A phenylalanine in a loop near the C terminus sits at the center of this site on a DUF739 family protein from Erysipelotrichales. The binder is a 118-residue nanobody that gathers several side chains around that ring. All structures here are models, and every effect on binding comes from calculation rather than from experiment.

Target sequence: MGVRANTKISMEYTFDYSKLRGRIREICNTEEAWAVKMGFSDYTKSMRLNNKSNFKSNEIMRCCEILKINKEDIGLYFFTIKN

Starting nanobody: EVKLVESGGGLVQPGGSLRLSCAASGFTFSPDYMGWYRQTPGKQRDLVADIFGEDIIYYGDSVKGRFTISRDNTKNTVYLQMNSLKPEDTAVYYCAALRLDEPHYIYWGQGTQVTVSS

Computed backbone of the complex, before any changes:
């Protein structure tokens, strides 16, 4: 199996943040309130949640702290692929 | 150039075991994330299990307790030990990797077929 892994996935690669958005509303009521707790500008919030940039490792950990997400569920909230 | 190479797929009877391997090369630094996804025809790619960093592990509900993911940091290799296999585990299994400092990229292998049939 010398098959080359191909591919950088273009702009159509996205993560499904539906569960994350739902948890944000449950814990923080609004995405804006959550962004304040994260120290995100409105621009950074939009870039992360709309797949224009990746969450950084420390941001994922901070998010789990704020949203009461167990570390073992990080894959569910942050790494589920949207098709 | 980044490459991910899966191996270990095959045909197995229900209740059997397989061990998948994914070797990642071409990264300047080890990936922040490596994971296994699976896909059946006509369906989306589902997250099976992953490792974020060195020790933060997720399993999908349908595989928890039966599958074990592990990582060999010295070889940039991730493994998926699949025990108690069921027909519903039949799929093409894809390895994925990314670095969080590379926005909008996820690297995929070409996949390895796992078939569980009686």
């Amino acid at each position: 199996m010398g098959v080359r892994a191909n591919t950088k996935i273009s702009m159509e690669y996205t993560f499904d943040y539906s569960k994350l958005r739902g948890r944000i509303r449950e814990i923080c009521n609004t995405e804006e309130a959550w962004a304040v707790k994260m120290g995100f500008s409105d621009y950074t919030k939009s870039m992360r949640l709309n797949n224009k940039s990746n969450f950084k490792s420390n941001e994922i950990m901070r998010c789990c702290e704020i949203l009461k997400i167990n570390k073992e569920d990080i894959g569910l909230y942050f790494f589920t692929i949207k098709n | 150039e980044v490459k991910l190479v899966e191996s270990g797929g095959g045909l197995v009877q229900p209740g059997g075991s397989l061990r998948l391997s994914c070797a990642a090369s071409g990264f300047t630094f080890s990936p922040d994330y490596m994971g296994w996804y699976r896909q059946t025809p006509g369906k989306q790619r589902d997250l099976v299990a992953d490792i974020f960093g060195e020790d933060i592990i997720y399993y999908g509900d349908s595989v928890k307790g039966r599958f074990t993911i592990s990582r060999d940091n010295t070889k940039n290799t991730v493994y998926l030990q699949m025990n108690s296999l069921k027909p519903e585990d039949t799929a093409v299994y894809y390895c994925a990797a990314l670095r969080l400092d590379e926005p909008h990229y996820i690297y995929w292998g070409q996949g390895t077929q796992v078939t569980v049939s009686s």

Numbering runs sequentially along each chain and follows no antibody scheme. The central residue, target Phe79, meets binder Tyr33, Leu47 and Phe52, while its backbone forms a hydrogen bond with binder Tyr37. The nanobody's CDR2 loop lies against helical target residues between Ser57 and Leu76, and CDR3 reaches target Tyr13, Phe15, Asn54 and Ser57. Each design makes one replacement in the reference, the best sequence so far, and only a predicted gain is carried forward.

G53L, in CDR2, is predicted to boost binding greatly. Glycine has no side chain and makes no steady contact here, whereas leucine rests against Ser57 on a target helix. The added nonpolar bulk probably fills unused space, outweighing a lost contact between binder Ile106 and target Tyr13. This design becomes the reference.

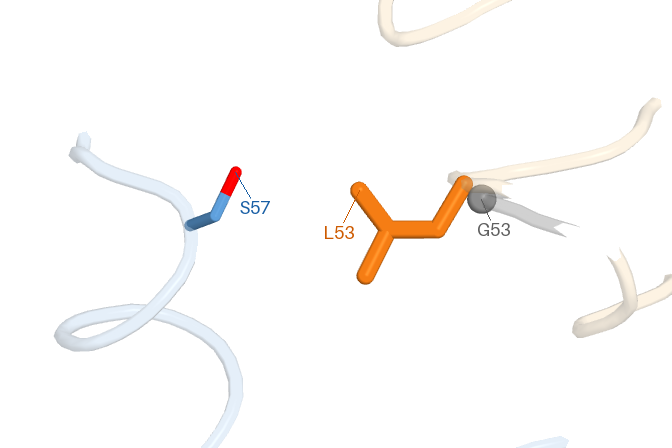
G53L beside target Ser57, with the old residue in gray, the new side chain in orange and the target in blue. Each close-up shows one of several predicted models, with close polar atoms joined by dashes; the description keeps to bonds found in a majority of the models.

I56S is expected to reduce affinity sharply. In the reference, this CDR2 isoleucine lies against target Met61, Lys71 and Ile74, but the small, polar serine reaches only the lysine. Binder Leu47 also loses target Phe79. A new salt bridge from binder Asp55 to target Lys71 apparently cannot make up for the missing hydrophobic packing, and Ile56 stays.

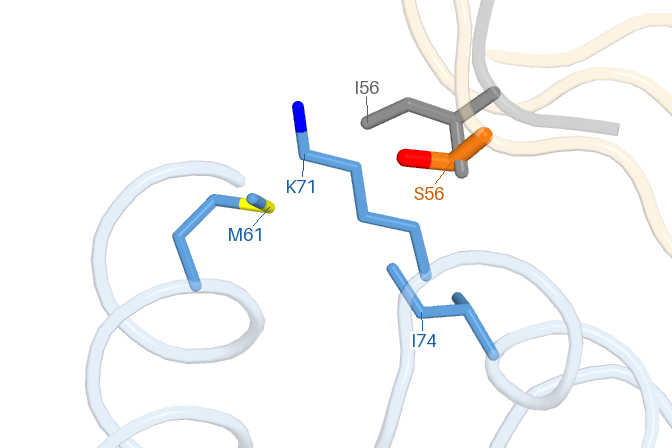
I56S with target Met61, Lys71 and Ile74.

Y58K brings a large predicted loss. The CDR2 tyrosine covers target Gly75 and Leu76, where the absence of a glycine side chain lets a ring approach the helix closely. Lysine instead forms a salt bridge with target Asp73, and the nanobody shifts. CDR3 gains contacts with target Tyr13 and Phe79, but the framework gives up several, including the hydrogen bond from binder Tyr37. The charge pair seems a poor exchange for the original seating.

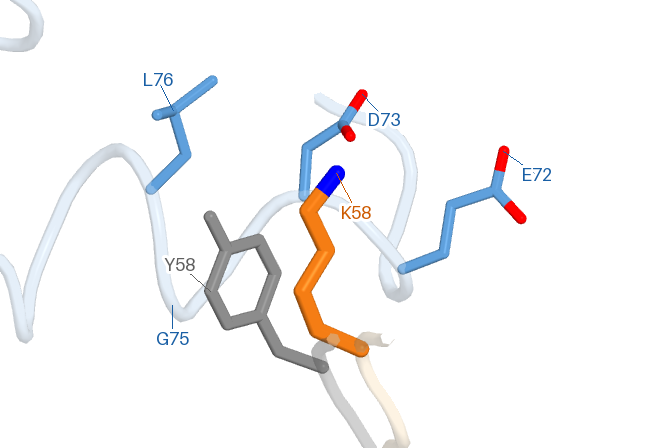
Y58K with target Glu72, Asp73, Gly75 and Leu76.

With Y58R, predicted binding is essentially unchanged. Arginine keeps the contact with target Gly75 and forms hydrogen bonds to the backbone of both that residue and target Phe79, while binder Asp32 bonds to target Ser57. These additions may offset the loss of framework contacts made by binder Tyr37, Arg45 and Leu47. Since lysine and arginine fare so differently, charge alone cannot explain the position. The reference keeps tyrosine.

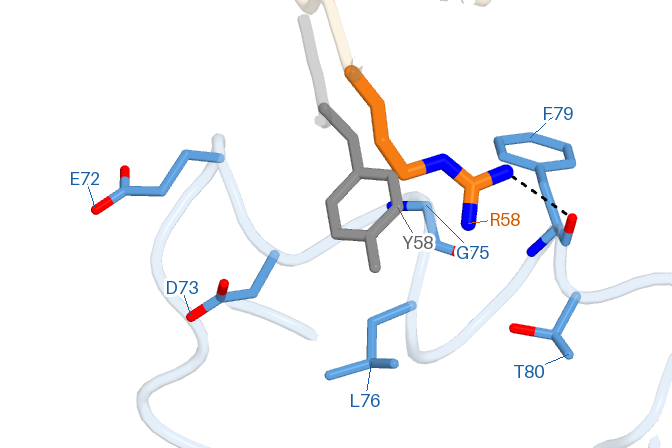
Y58R with nearby target residues, including Gly75, Leu76 and Phe79.

Y107R, in CDR3, is predicted to diminish binding. The tyrosine has no steady target partner, and arginine only grazes target Ile9. Elsewhere, binder Leu47 parts from target Phe79 and binder Leu100 from target Asn54. The cost may therefore be indirect, through the shape of the loop, as the local contacts do not explain it.

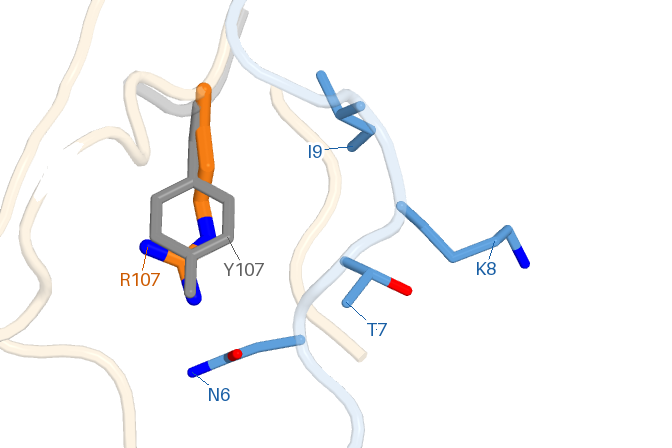
Y107R with target Asn6, Thr7, Lys8 and Ile9.

L98M is expected to enhance affinity. Leucine at this CDR3 position touches only target Phe15, while the longer, more flexible methionine reaches Phe79 as well. Its polarizable sulfur suits aromatic neighbors, which may contribute. Binder Leu53 also gains target Met61, and binder Leu100 trades target Ser57 for Phe79, although binder Trp108 loses target Ile81. Met98 joins Leu53 in the reference.

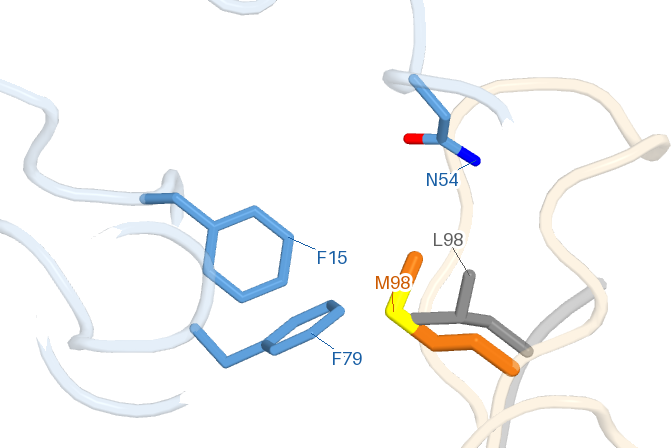
L98M with target Phe15, Asn54 and Phe79.

I106L leaves the expected affinity about the same. Both isomers lie against target Phe15, suggesting that this CDR3 contact tolerates a change in branching. Binder Met98 loses its contact with target Phe79 at no evident cost, a reason not to credit the methionine's advantage to that contact alone. Ile106 is retained.

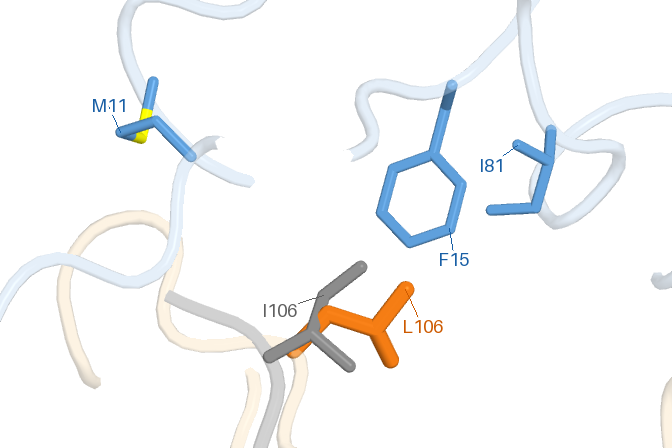
I106L with target Met11, Phe15 and Ile81.

A large predicted loss follows from L100Y. The CDR3 leucine fits among target Asn54, Lys56 and Phe79, and tyrosine keeps only the latter two. One missing contact hardly accounts for so large an effect. The longer, rigid ring may simply fit poorly in a space that suits a compact aliphatic group.

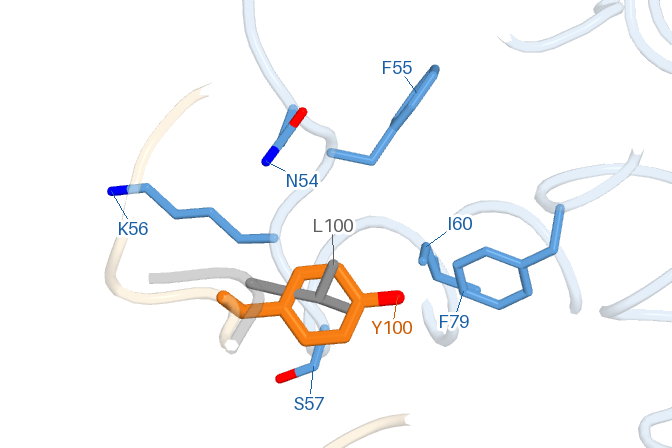
L100Y with surrounding target residues, including Asn54, Lys56 and Phe79.

In CDR1, Y33I is expected to reduce affinity. Either side chain touches target Phe79, but isoleucine cannot offer the interaction of one aromatic ring with another. The neighbors also rearrange: binder Leu100 moves from target Phe79 to Ser57, and binder Leu53 loses target Met61. Tyrosine plausibly helps organize this cluster, and it stays.

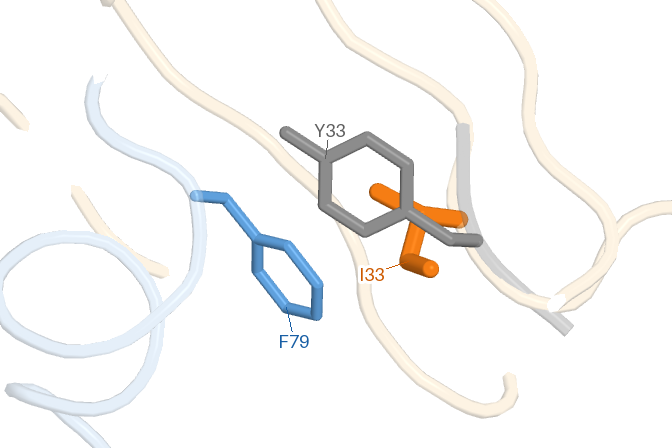
Y33I beside target Phe79.

Y58D is predicted to diminish binding severely. The variant has no reliably modelled placement on the target, so its contacts cannot be described. One possible cause is that a short carboxylate cannot cover target Gly75 and Leu76 as the ring does, and brings negative charge near target Glu72 and Asp73.

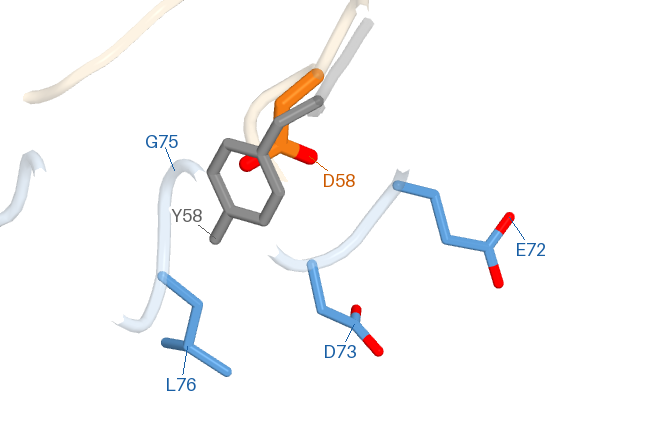
Y58D with target Glu72, Asp73, Gly75 and Leu76.

For L53Y, the predicted loss is large. Leucine bridges target Ser57 and Met61, whereas tyrosine makes no lasting contact, and binder His104 also separates from target Ser53. Taken with the starting glycine, this suggests a preferred size: no side chain leaves the helix uncovered, while an aromatic ring fails to settle against it. Leu53 remains.

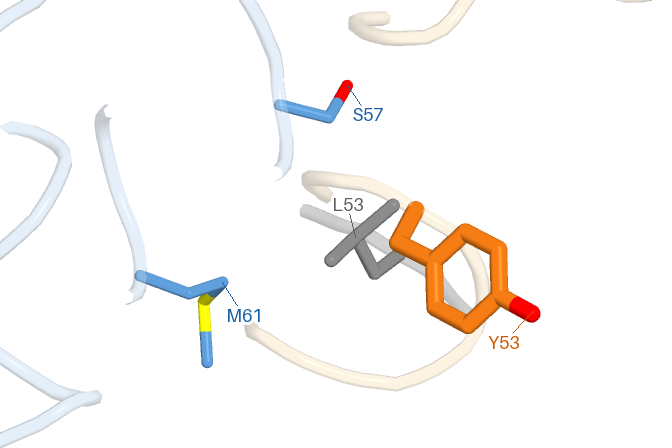
L53Y with target Ser57 and Met61.

Y58S is predicted to be roughly neutral. Serine gives up the ring's packing against target Gly75 and Leu76 but forms hydrogen bonds to the backbone of target Glu72 and Gly75. Binder Trp108 regains target Ile81, while binder Leu47 and His104 each lose a contact. As with arginine, bonding to the backbone appears to compensate for the missing ring. The reference is unchanged.

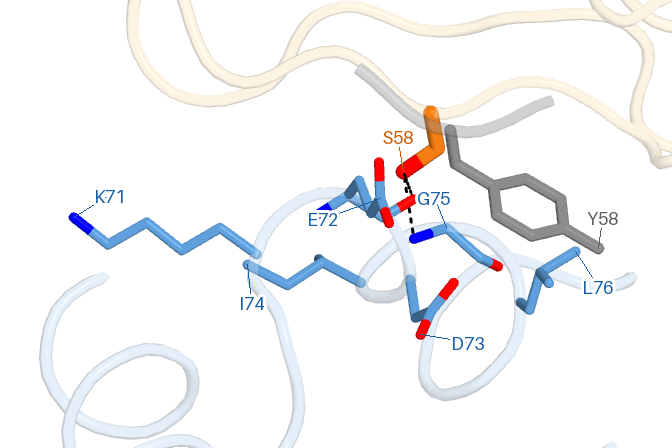
Y58S with the target segment from Lys71 to Leu76.

D50Q, in CDR2, carries a predicted loss. Aspartate only brushes target Gly75 and Phe79, while glutamine sits more fully against Gly75. Binder Leu100, His104 and Trp108 each gain a contact too, but binder Leu53 loses target Ser57. That disturbance may matter, though the contacts give no clear explanation. More touching residues need not mean a better interface, and Asp50 is kept.

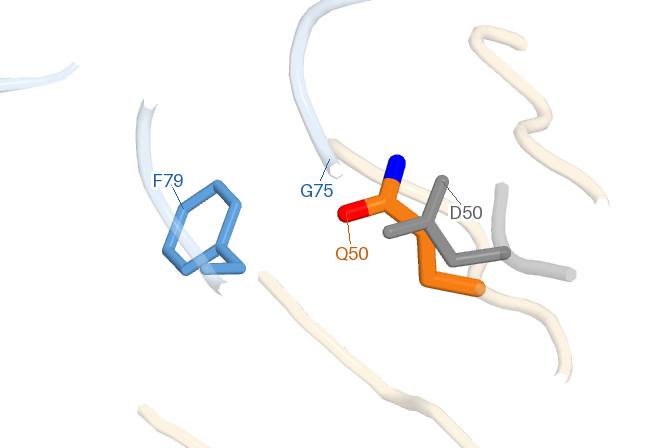
D50Q with target Gly75 and Phe79.

Y58I is expected to reduce affinity greatly. No dependable arrangement of the complex emerges, so any explanation is tentative. Isoleucine is hydrophobic, but it has neither a flat face to lay over target Gly75 and Leu76 nor a polar side chain to bond to the backbone.

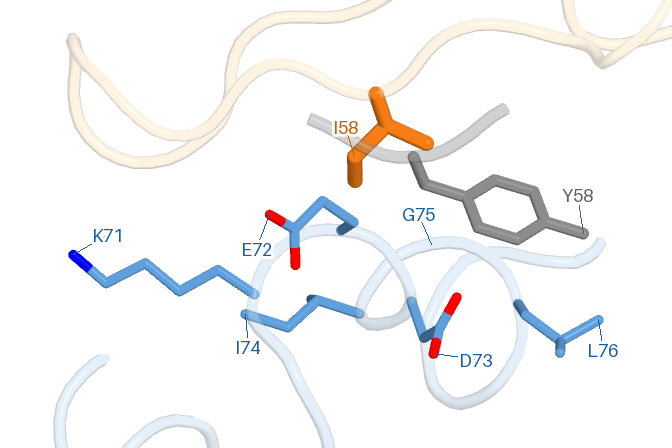
Y58I with the target segment from Lys71 to Leu76.

Y58Q is predicted to diminish binding markedly. Glutamine still touches target Gly75, but loses Leu76 and makes none of the backbone hydrogen bonds seen with serine or arginine. Binder Leu47 leaves target Gly75 and Phe79, and binder Tyr37 loses its hydrogen bond, although binder Asp32 gains one to target Ser57. A polar group here seems to compensate only when its geometry lets it engage the backbone.

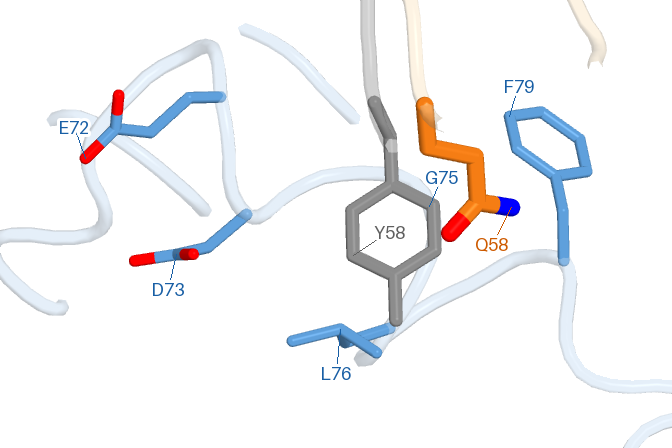
Y58Q with nearby target residues, including Gly75, Leu76 and Phe79.

E102G, in CDR3, is predicted to boost binding. Both glutamate and glycine form a hydrogen bond to target Asn54 through their backbone, so removing the side chain preserves that link. The backbones of binder Leu100 and Pro103 now bond to the same asparagine, and binder His104 gains target Phe15. Glycine's conformational freedom probably lets the loop wrap more closely around the asparagine. The replacement is kept.

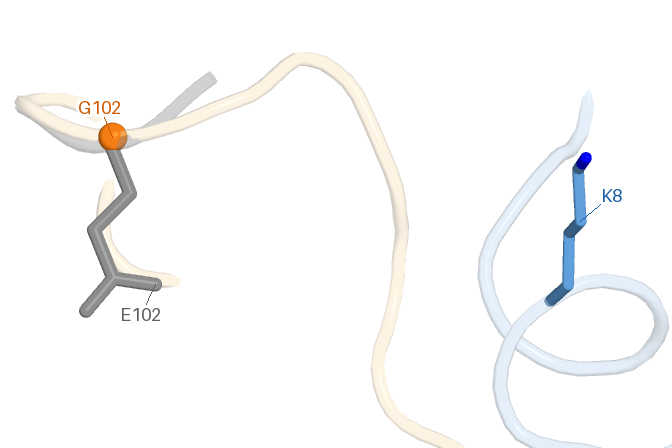
E102G with target Lys8.

The best design of the series is G53L/L98M/E102G, with a large predicted gain over the starting nanobody and a confidently modelled interface.

Final nanobody: EVKLVESGGGLVQPGGSLRLSCAASGFTFSPDYMGWYRQTPGKQRDLVADIFLEDIIYYGDSVKGRFTISRDNTKNTVYLQMNSLKPEDTAVYYCAAMRLDGPHYIYWGQGTQVTVSS

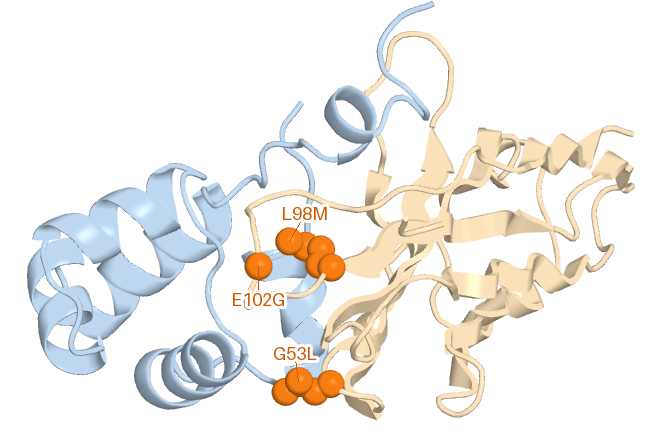
The whole final complex, with the target in pale blue, the binder in pale orange and the G53L/L98M/E102G replacements as orange spheres.

The predictions favor a binder that surrounds target Phe79 with well-fitted hydrophobic groups: aromatic Tyr33, flexible Met98 and compact Leu100. Binder Tyr37, Leu47 and Phe52 complete this center, although they are not varied here. Against the target helices, the preference is for aliphatic side chains of moderate size, with binder Leu53 and Ile56 both meeting target Met61. Beside target Phe15, either isoleucine or leucine serves at binder position 106.

At binder position 58, the models favor tyrosine over target Gly75, with serine and arginine as comparable alternatives that bond to the backbone. In CDR3 they favor glycine at 102, where the loop's backbone engages target Asn54, and they prefer Tyr107 to arginine, just as they prefer Asp50 to glutamine in CDR2. The binder replacements most costly to predicted affinity are tyrosine at 53 or 100, serine at 56, and lysine, aspartate, isoleucine or glutamine at 58. On this surface, close nonpolar fit and well-placed hydrogen bonds appear to be worth more than salt bridges gained at their expense.